The starting design was an antibody Fv, modelled with its heavy chain (HC) mainly against the target's strands and its light chain (LC) over a neighbouring helix and loop. The target was [ribosomal protein bS18]-alanine N-acetyltransferase from Bacillota. Nothing here was measured: all structures and binding effects are computational predictions.

Target sequence: MNGRPWRYSDLPAIAALEKECFSDPWNHRALAESFLSGHFYGSLLEEDNAVVAYGGVSVFGEDAEVQLIGVSEMYRRCGRGGRVLEDLLAIAGEKGARRVFLEVRVSNSPAIMLYLRHGFDGLYARSRYYADGEDAVVMMKELV

Starting Fv: VH: QVQLQESGPGLVKPSQTLSLTCSFSGFSLSTRSMAVGWIRQPSGKGLEWLAYIRWNDEKFYNPSLKSRLTISKDTSKNQVSLKITSVTAADTAVYFCARSGPLAIQYWGQGTLVTVSS VL: DIQMTQSTSSLSASVGDRVTITCRASQRIHFFLAWYQQKPGKAVKLLIYYAELLASGVPSRFSGSGSGTDYTLTISSLQQEDFATYFCQQNLSYPLTFGQGTKLEIK

Here is the predicted structure of the unmutated complex.
């Protein structure tokens, strides 16, 4: 099962999964603005014609930022998040990035472990970064 | 390879200010990076975190000593300095410089002993 | 502040033994736990980060485990070079705090 790029027609399904996965989801408008920006690249996995995992990366010169990764609850702990992350890292490298950054909630141990297993490391924390006052860890992976 | 090296006075009299400098190589504090900071260990005792400073000059201090501590950096020289005012015998310790991320203190210097004695 | 407790201050073991050192946090720390090794005259060395991940260059006989408030460092087959003092440390919140240390002595 390989990922494929987002299409504009995928955005409603991705928005629905965002609401399932996160307390502060990207809405359809934010997804559309990113999709149309020219610097954002989305990948997703499908099972039985339904999106089960998705993610997006923005690339600016040698720096890339993983903006989101989500996996449908039914398919969690099956490697789908890792597969999407691998796709995003490959895209970032193809677009010339040498460093990939992301932010993650300090309480999100499964996501932090996923990123650590894919060669990310923590750089610093951002105090009260999220709307509910939770801190973020900023993580980075060097490519090549 | 990351290296950190402490320098300090060795001996300081009570009530004076203790000044420490960490010189480091293999990384820079000029862009987003892990922090550099200070940990100390009195003889035969545990480790106590003192302070760290980030690339953007954001500073964090142990609240139990905060009024006596000043951390600063000179990014062009790859140096971080710590001052501790009004020292007493309780400040006698080995002082370590370290590079610290949010998941671990990844690299430590060898440490420098500072003795506070009259 | 988050207090870190290592209830055993020292223990003795023989080469080849399996050794377990425990660490308790005063509140949940979400895997933000590191283990360090300190030998006399040497720099402090990171062994384990994020509770269970091996730092670069650390032998595979070292492992970390735990969750919530209770964390463990295990040495599966003790070697001569492993006599040292071992510290746990939480990275979740300031001030950063250490356990008191456990001195491992080789019989």
């Amino acid at each position: 099962m390989n990922g494929r790029p987002w299409r504009y027609s995928d955005l409603p399904a991705i928005a629905a999964l965002e609401k399932e996965c996160f307390s502060d989801p990207w809405n359809h408008r934010a997804l559309a603005e990113s999709f149309l920006s020219g610097h954002f690249y989305g990948s997703l996995l499908e099972e039985d014609n339904a999106v089960v995992a998705y993610g997006g990366v923005s690339v600016f010169g040698e720096d890339a930022e993983v903006q989101l990764i989500g996996v449908s609850e039914m398919y969690r702990r099956c490697g789908r998040g890792g597969r999407v992350l691998e796709d995003l890292l490959a895209i970032a490298g193809e677009k010339g990035a040498r460093r990939v950054f992301l932010e993650v909630r300090v309480s999100n141990s499964p996501a932090i472990m996923l990123y650590l297993r894919h060669g990310f490391d923590g750089l610093y924390a951002r105090s009260r970064y999220y709307a509910d006052g939770e801190d973020a860890v900023v993580m980075m992976k060097e490519l090549v | 390879q990351v290296q950190l090296q402490e320098s300090g006075p060795g001996l300081v009299k009570p009530s004076q200010t203790l000044s420490l400098t960490c010189s480091f190589s293999g990384f820079s504090l000029s862009t987003r990076s892990m922090a550099v900071g200070w940990i100390r260990q009195p003889s035969g005792k545990g480790l106590e975190w003192l302070a760290y400073i980030r690339w953007n000059d954001e500073k964090f201090y142990n609240p139990s000593l905060k009024s006596r501590l000043t951390i600063s950096k000179d990014t062009s020289k790859n140096q971080v300095s710590l001052k501790i005012t009004s020292v007493t015998a309780a400040d006698t310790a080995v002082y370590f410089c370290a590079r610290s991320g949010p998941l671990a203190i990844q690299y430590w210097g060898q440490g420098t002993l500072v003795t506070v004695s009259s | 502040d988050i207090q870190m407790t290592q209830s055993t201050s020292s223990l003795s073991a023989s080469v080849g033994d399996r050794v377990t050192i425990t660490c308790r946090a005063s509140q949940r720390i979400h895997f933000f736990l590191a283990w360090y090794q300190q030998k006399p005259g040497k720099a402090v060395k990171l062994l384990i980060y994020y509770a269970e991940l091996l730092a670069s260059g650390v032998p595979s006989r070292f492992s970390g485990s735990g969750s919530g408030t209770d964390y463990t460092l295990t040495i599966s087959s003790l070697q001569q070079e492993d006599f040292a003092t071992y510290f746990c440390q939480q990275n979740l919140s300031y001030p950063l705090t250490f356990g008191q240390g456990t001195k491992l002595e080789i019989k």

Numbering is sequential along each chain rather than following an antibody scheme. In CDR-H3, HC P102 lay against target G122, L123, Y124 and V137, HC L103 touched target L116, and HC Q106 hydrogen-bonded to target D121. HC R32, M34 and R54 added further strand contacts. LC Y50 and L53 covered the target helix around M113 and L116, while LC H30, F31 and F32 sat around target V106, S107 and S109. Each design was made from the best one so far, called the template.

The first design combined HC R32I with HC P102L, and its predicted affinity was higher. The leucine kept proline's contacts with target G122, L123 and Y124, though not V137. In CDR-H1, the isoleucine gave up arginine's packing against target F101 and Y124, and the hydrogen bonds from HC R54 and Q106 also disappeared. Elsewhere, HC S33 replaced M34 on target L123, and LC F31 and L53 reached target M113 and R117, respectively. Removing proline's backbone constraint may have let the Fv settle differently, but neither mutation was tested alone. Both were carried forward.

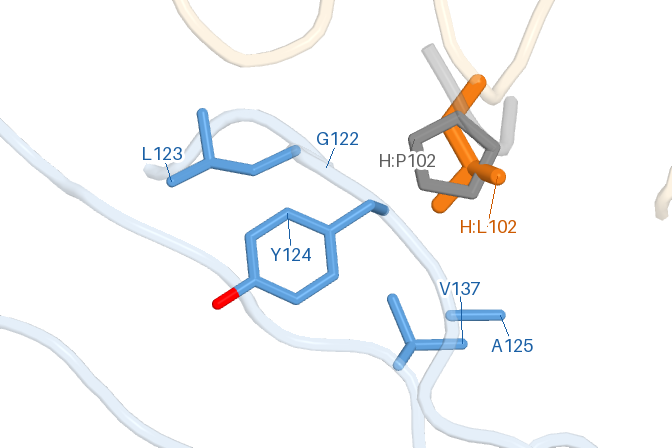
HC P102L beside target G122 to A125 and V137, with the old side chain gray, the new one orange and target residues blue. Dashes in these pictures mark polar contacts in a single prediction; the text follows the consensus of the predictions, so the two can differ.

LC Y50D with LC L53G gave a large predicted loss. These CDR-L2 residues had covered target I112, M113, L116 and R117, and the variant could not be placed reliably on the target. A short, charged aspartate and a glycine were probably poor cover for such a greasy helix face.

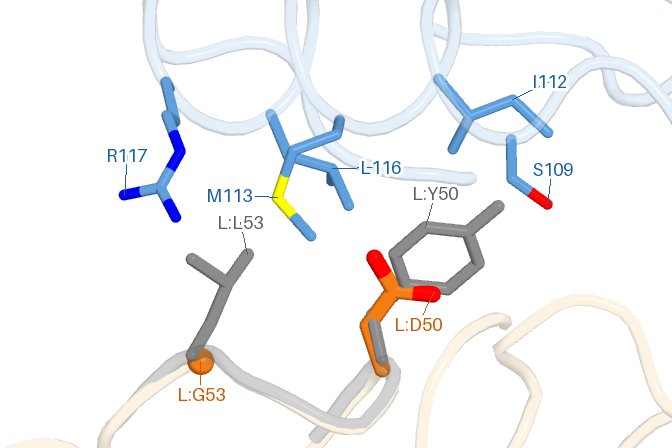
LC Y50D and L53G overlaid on the template's pose, near target I112, M113, L116 and R117.

Pairing the reversion HC I32R with HC G101L made the predicted affinity much lower. Neither position had held a steady contact in the template. Afterwards the arginine only grazed target F101 and the leucine found no partner, so the contacts did not explain the drop.

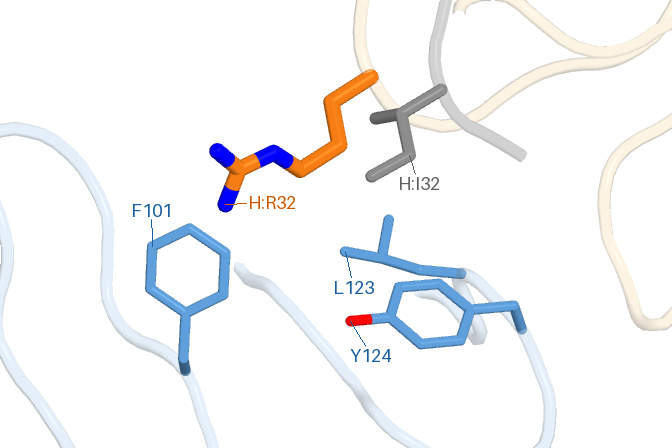
HC I32R with target F101, L123 and Y124.

The design carrying HC S33M alone was expected to be a weaker binder. Serine had touched target L123, and methionine extended this to F101 and Y124, while HC L102 gained backbone hydrogen bonds to target G122 and L123. Across the interface, however, LC H30 lost its backbone hydrogen bond to target S109, and LC F31 left target M113. The extra bulk may have favored the HC side at the LC's expense.

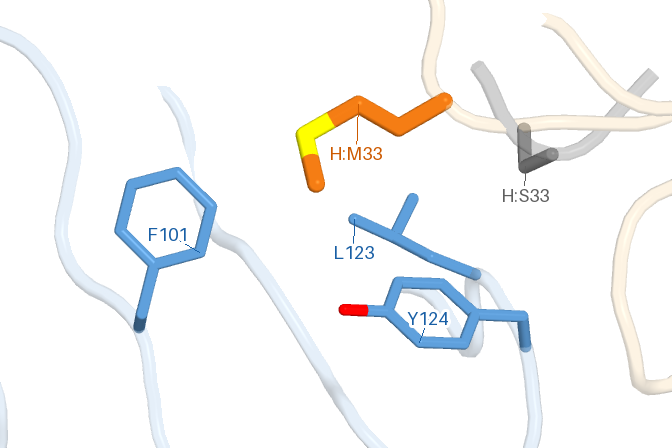
HC S33M next to target F101, L123 and Y124.

HC N56D, HC L102P and LC F31G together produced a large predicted loss. Proline kept target G122 and L123 but lost Y124. Glycine hardly reached target S109, whereas phenylalanine had covered both S109 and M113. HC position 56 made no lasting contact either way, so lost packing at the other two sites seemed the likelier cause.

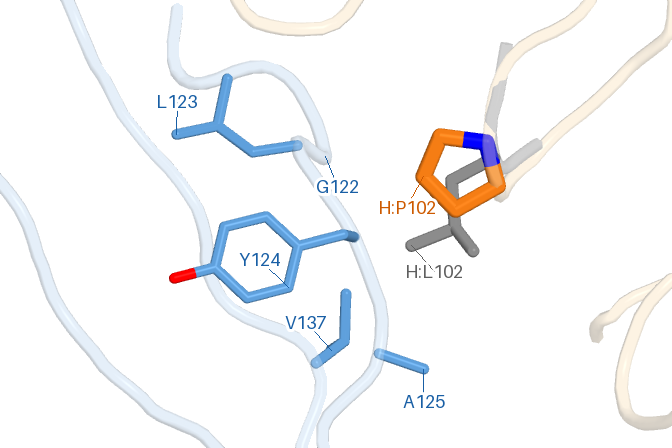
HC L102P alongside target G122 to A125 and V137.

With HC S33R, LC Y50Q and LC L53F, predicted affinity was far lower. The original residues had touched target L123 on the strand and I112, M113, L116 and R117 on the helix. No trustworthy complex emerged for the variant. Removing the tyrosine ring from the helix was a plausible cause, though the three mutations could not be separated.

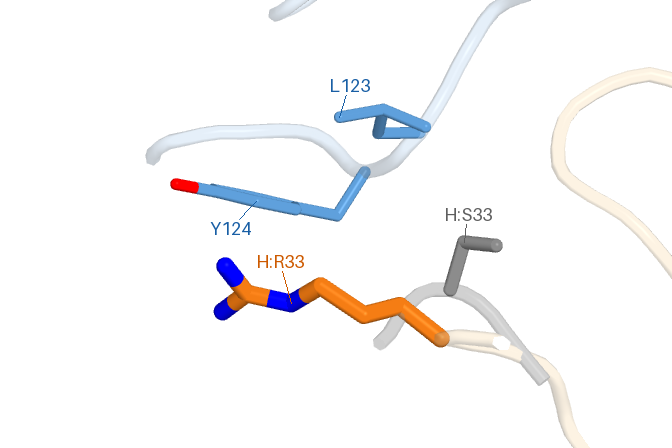
HC S33R superimposed on the template's pose, with target L123 and Y124.

HC S33R with LC F31Y was also expected to give a much weaker binder. Arginine contacted target F101 instead of L123, and tyrosine kept target S109 but lost M113. HC L102 gained the same backbone hydrogen bonds seen with HC S33M, suggesting that a long side chain at HC 33 again shifted the fit unfavorably.

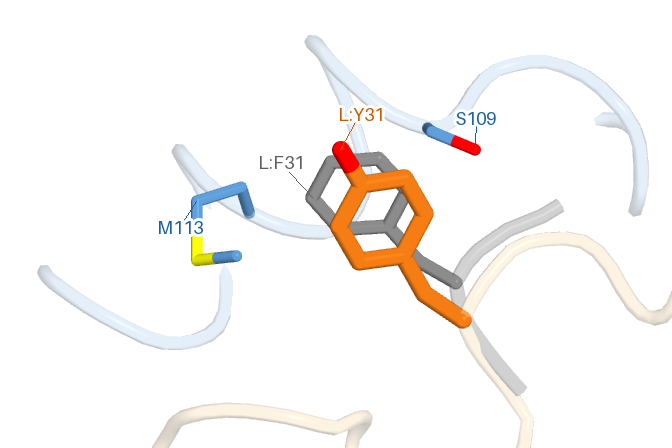
LC F31Y with target S109 and M113.

The single mutation LC E52L, in CDR-L2, brought a predicted loss. Glutamate had rested against target M113 and formed a salt bridge with R117, and leucine kept only the M113 contact. LC F31 and L53 also slipped off target M113 and R117, respectively. This edge of the helix patch appeared to prefer a complementary charge to more hydrophobic surface.

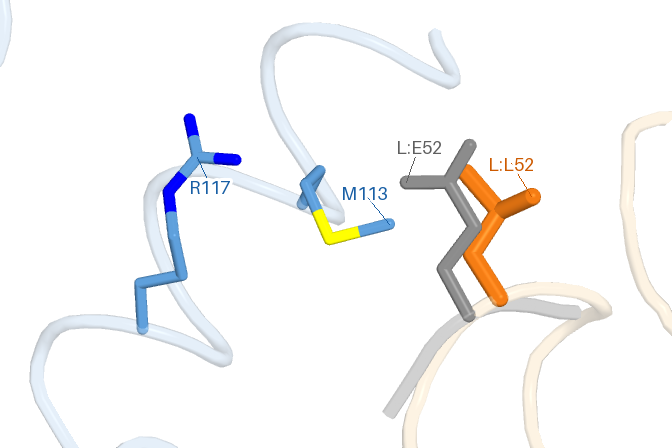
LC E52L beside target M113 and R117.

HC L102F plus LC Y50M lowered predicted affinity sharply. Phenylalanine added target A125 and V137 to leucine's contacts, while methionine held target I112 and L116 but lacked tyrosine's contact with M113. Either the wider strand coverage failed to offset the missing tyrosine, or the phenylalanine itself fitted poorly.

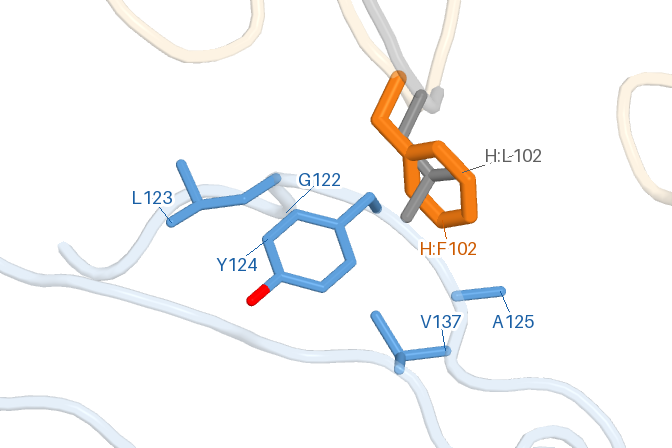
HC L102F against target G122 to A125 and V137.

Changing CDR-L1 with LC H30T, F31Q and F32W led to a predicted loss. Threonine kept target S107 but not the backbone hydrogen bond to S109, and glutamine kept target S109 but not M113. Tryptophan gained a hydrogen bond to the backbone of target V106 while giving up I112. The new bond apparently did not make up for what was lost.

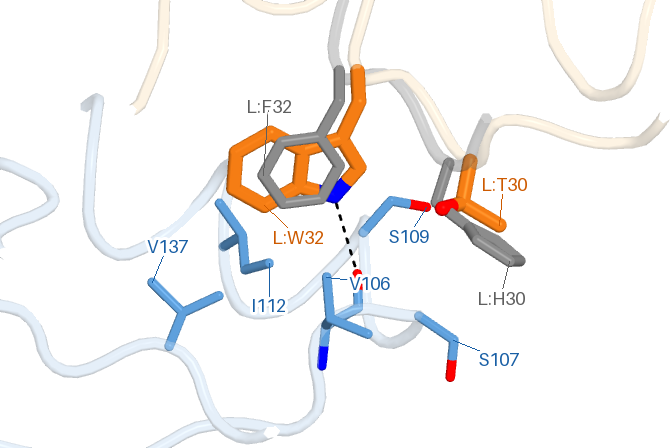
LC F32W and H30T among target V106, S107, S109, I112 and V137.

For HC S33L with LC Y50V, predicted affinity was much lower. Serine had touched target L123 and tyrosine had spanned target I112, M113 and L116, but the variant's placement was too uncertain to assign contacts. Valine, although hydrophobic, may have been too short for that span, and bulk at HC 33 could have added to the problem.

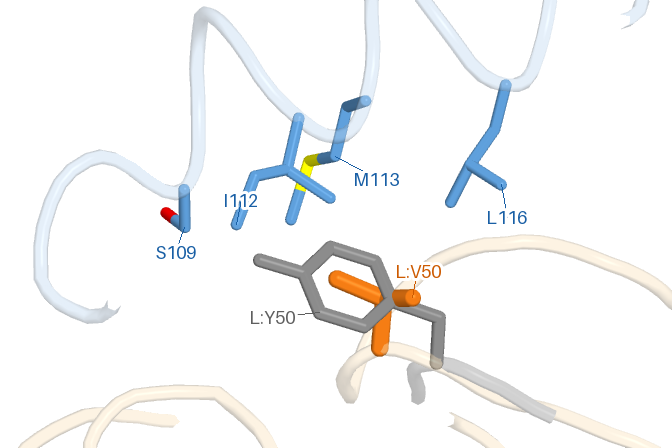
LC Y50V with target S109, I112, M113 and L116.

HC G101K, on its own, gave a predicted gain. Where glycine had made no steady contact, lysine formed a salt bridge with target D121, the acid that HC Q106 had hydrogen-bonded to in the starting design. With no other contacts gained or lost, the charge pair was the likely reason. This design became the template.

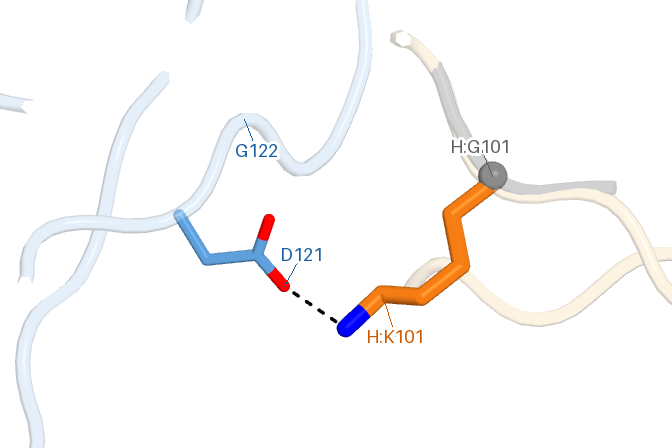
HC G101K near target D121 and G122.

The combination of HC S33T, HC K101R and LC Y50P was expected to be a far weaker binder. It altered the residues touching target L123, D121 and the helix, and no dependable binding mode was found. The HC mutations were fairly conservative, so suspicion fell on proline, which both removed the aromatic ring and constrained the backbone.

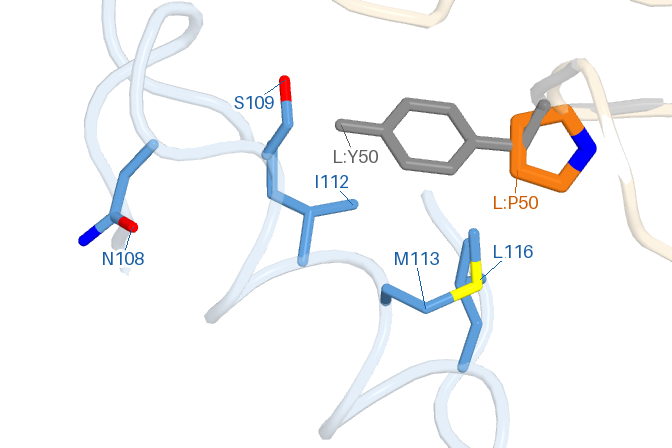
LC Y50P overlaid on the template's pose, near target S109, I112, M113 and L116.

HC L103G, LC F31S and LC F32M caused a large predicted loss. The leucine had touched target L116, and the phenylalanines had covered target V106, S109, I112, M113 and V137. The variant had no well-defined position on the target, probably because so much nonpolar surface went at once.

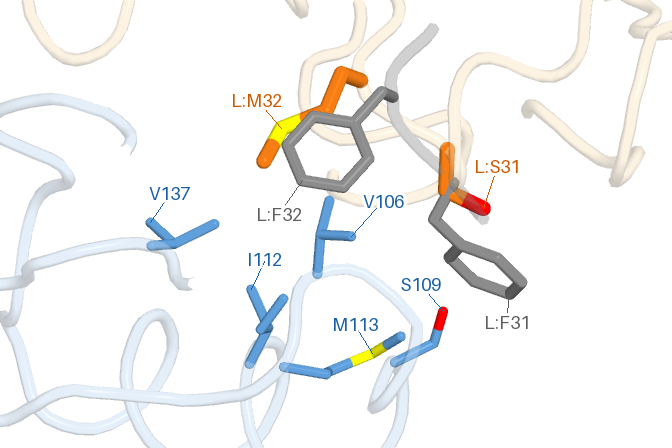
LC F32M and F31S with target V106, S109, I112, M113 and V137.

HC I32K with LC Y50S also left predicted affinity far lower. Isoleucine had only brushed target L123 and Y124, whereas tyrosine had lain across target S109, I112, M113 and L116. The new complex was too uncertain to interpret, but shrinking the tyrosine to serine looked like the more costly change.

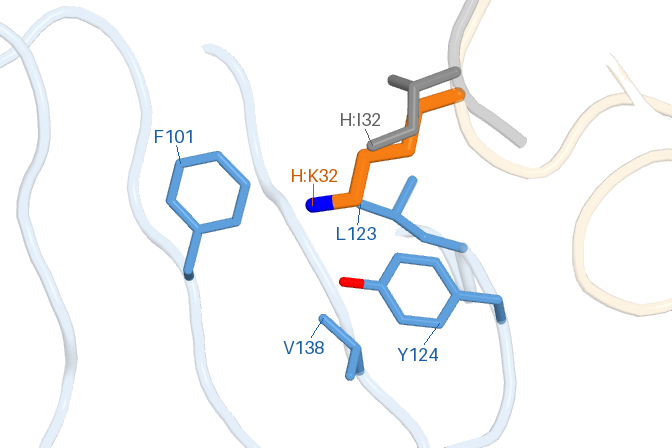
HC I32K superimposed on the template's pose, with target F101, L123, Y124 and V138.

The design with HC S33G, HC N56D and LC L53F was expected to be a stronger binder. Glycine touched target L123 more lightly than serine had, while HC I32, R54 and L103 gained packing against target L123, Y124 and G122, respectively. Phenylalanine met the same target M113, L116 and R117 as leucine, and HC 56 still had no steady contact. Glycine may have let its neighbours approach, or the ring may have covered the helix better, but neither effect was isolated. All three mutations entered the template.

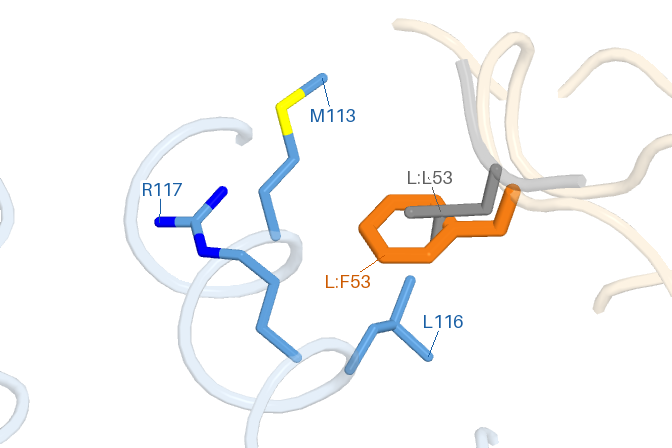
LC L53F against target M113, L116 and R117.

LC F31N, F32S and F53L together gave a predicted loss. Asparagine kept target S109 but lost M113, and serine made neither of phenylalanine's contacts with target V106 and V137. Leucine retained the same helix partners, while HC I32 and R54 came off target Y124. The contacts pointed toward the missing CDR-L1 rings, although the reversion at LC 53 may have contributed.

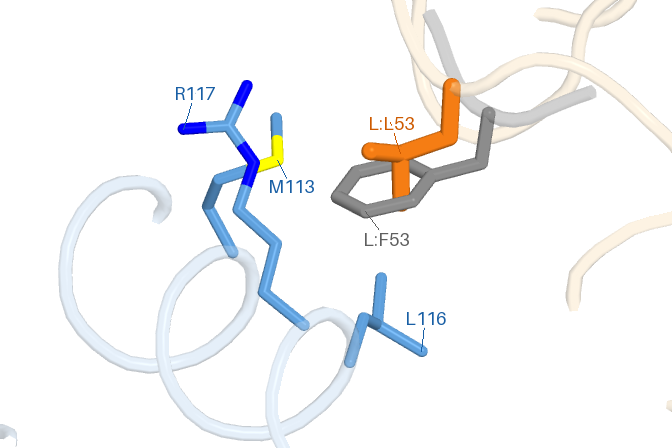
LC F53L beside target M113, L116 and R117.

The best design overall therefore carried HC R32I, S33G, N56D, G101K and P102L with LC L53F. Its interface was modelled with confidence, and its predicted affinity was much higher than that of the starting design.

Final Fv: VH: QVQLQESGPGLVKPSQTLSLTCSFSGFSLSTIGMAVGWIRQPSGKGLEWLAYIRWDDEKFYNPSLKSRLTISKDTSKNQVSLKITSVTAADTAVYFCARSKLLAIQYWGQGTLVTVSS VL: DIQMTQSTSSLSASVGDRVTITCRASQRIHFFLAWYQQKPGKAVKLLIYYAEFLASGVPSRFSGSGSGTDYTLTISSLQQEDFATYFCQQNLSYPLTFGQGTKLEIK

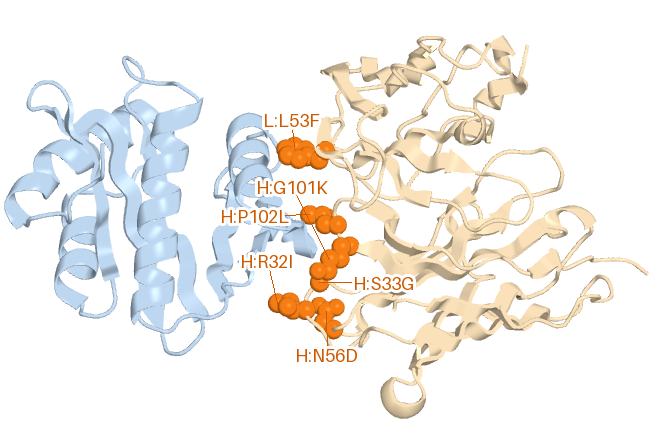
The whole final complex, with the target pale blue, the Fv pale orange and side chains that differ from the start as orange spheres.

Against this target, the predictions favored aromatic cover on the helix and adjoining loop. LC Y50 lay across target I112, M113 and L116 and hydrogen-bonded to S109. It was flanked by LC F53 on target M113, L116 and R117, LC F31 on target S109 and M113, and LC F32 on target V106 and V137. On the strand side, the favored arrangement had leucines at HC 102 and 103, with HC I32, R54 and W55 gathered around target Y124. Single mutations supported two charge pairings: HC K101 with target D121, and LC E52 with target R117, although the latter was not among the final model's contacts.

The predictions argued most consistently against replacing LC Y50, since every such design showed a large predicted loss, albeit always alongside other mutations. They also disfavored designs that replaced the CDR-L1 phenylalanines or put anything larger than serine at HC 33, even when the larger residue touched more of the target.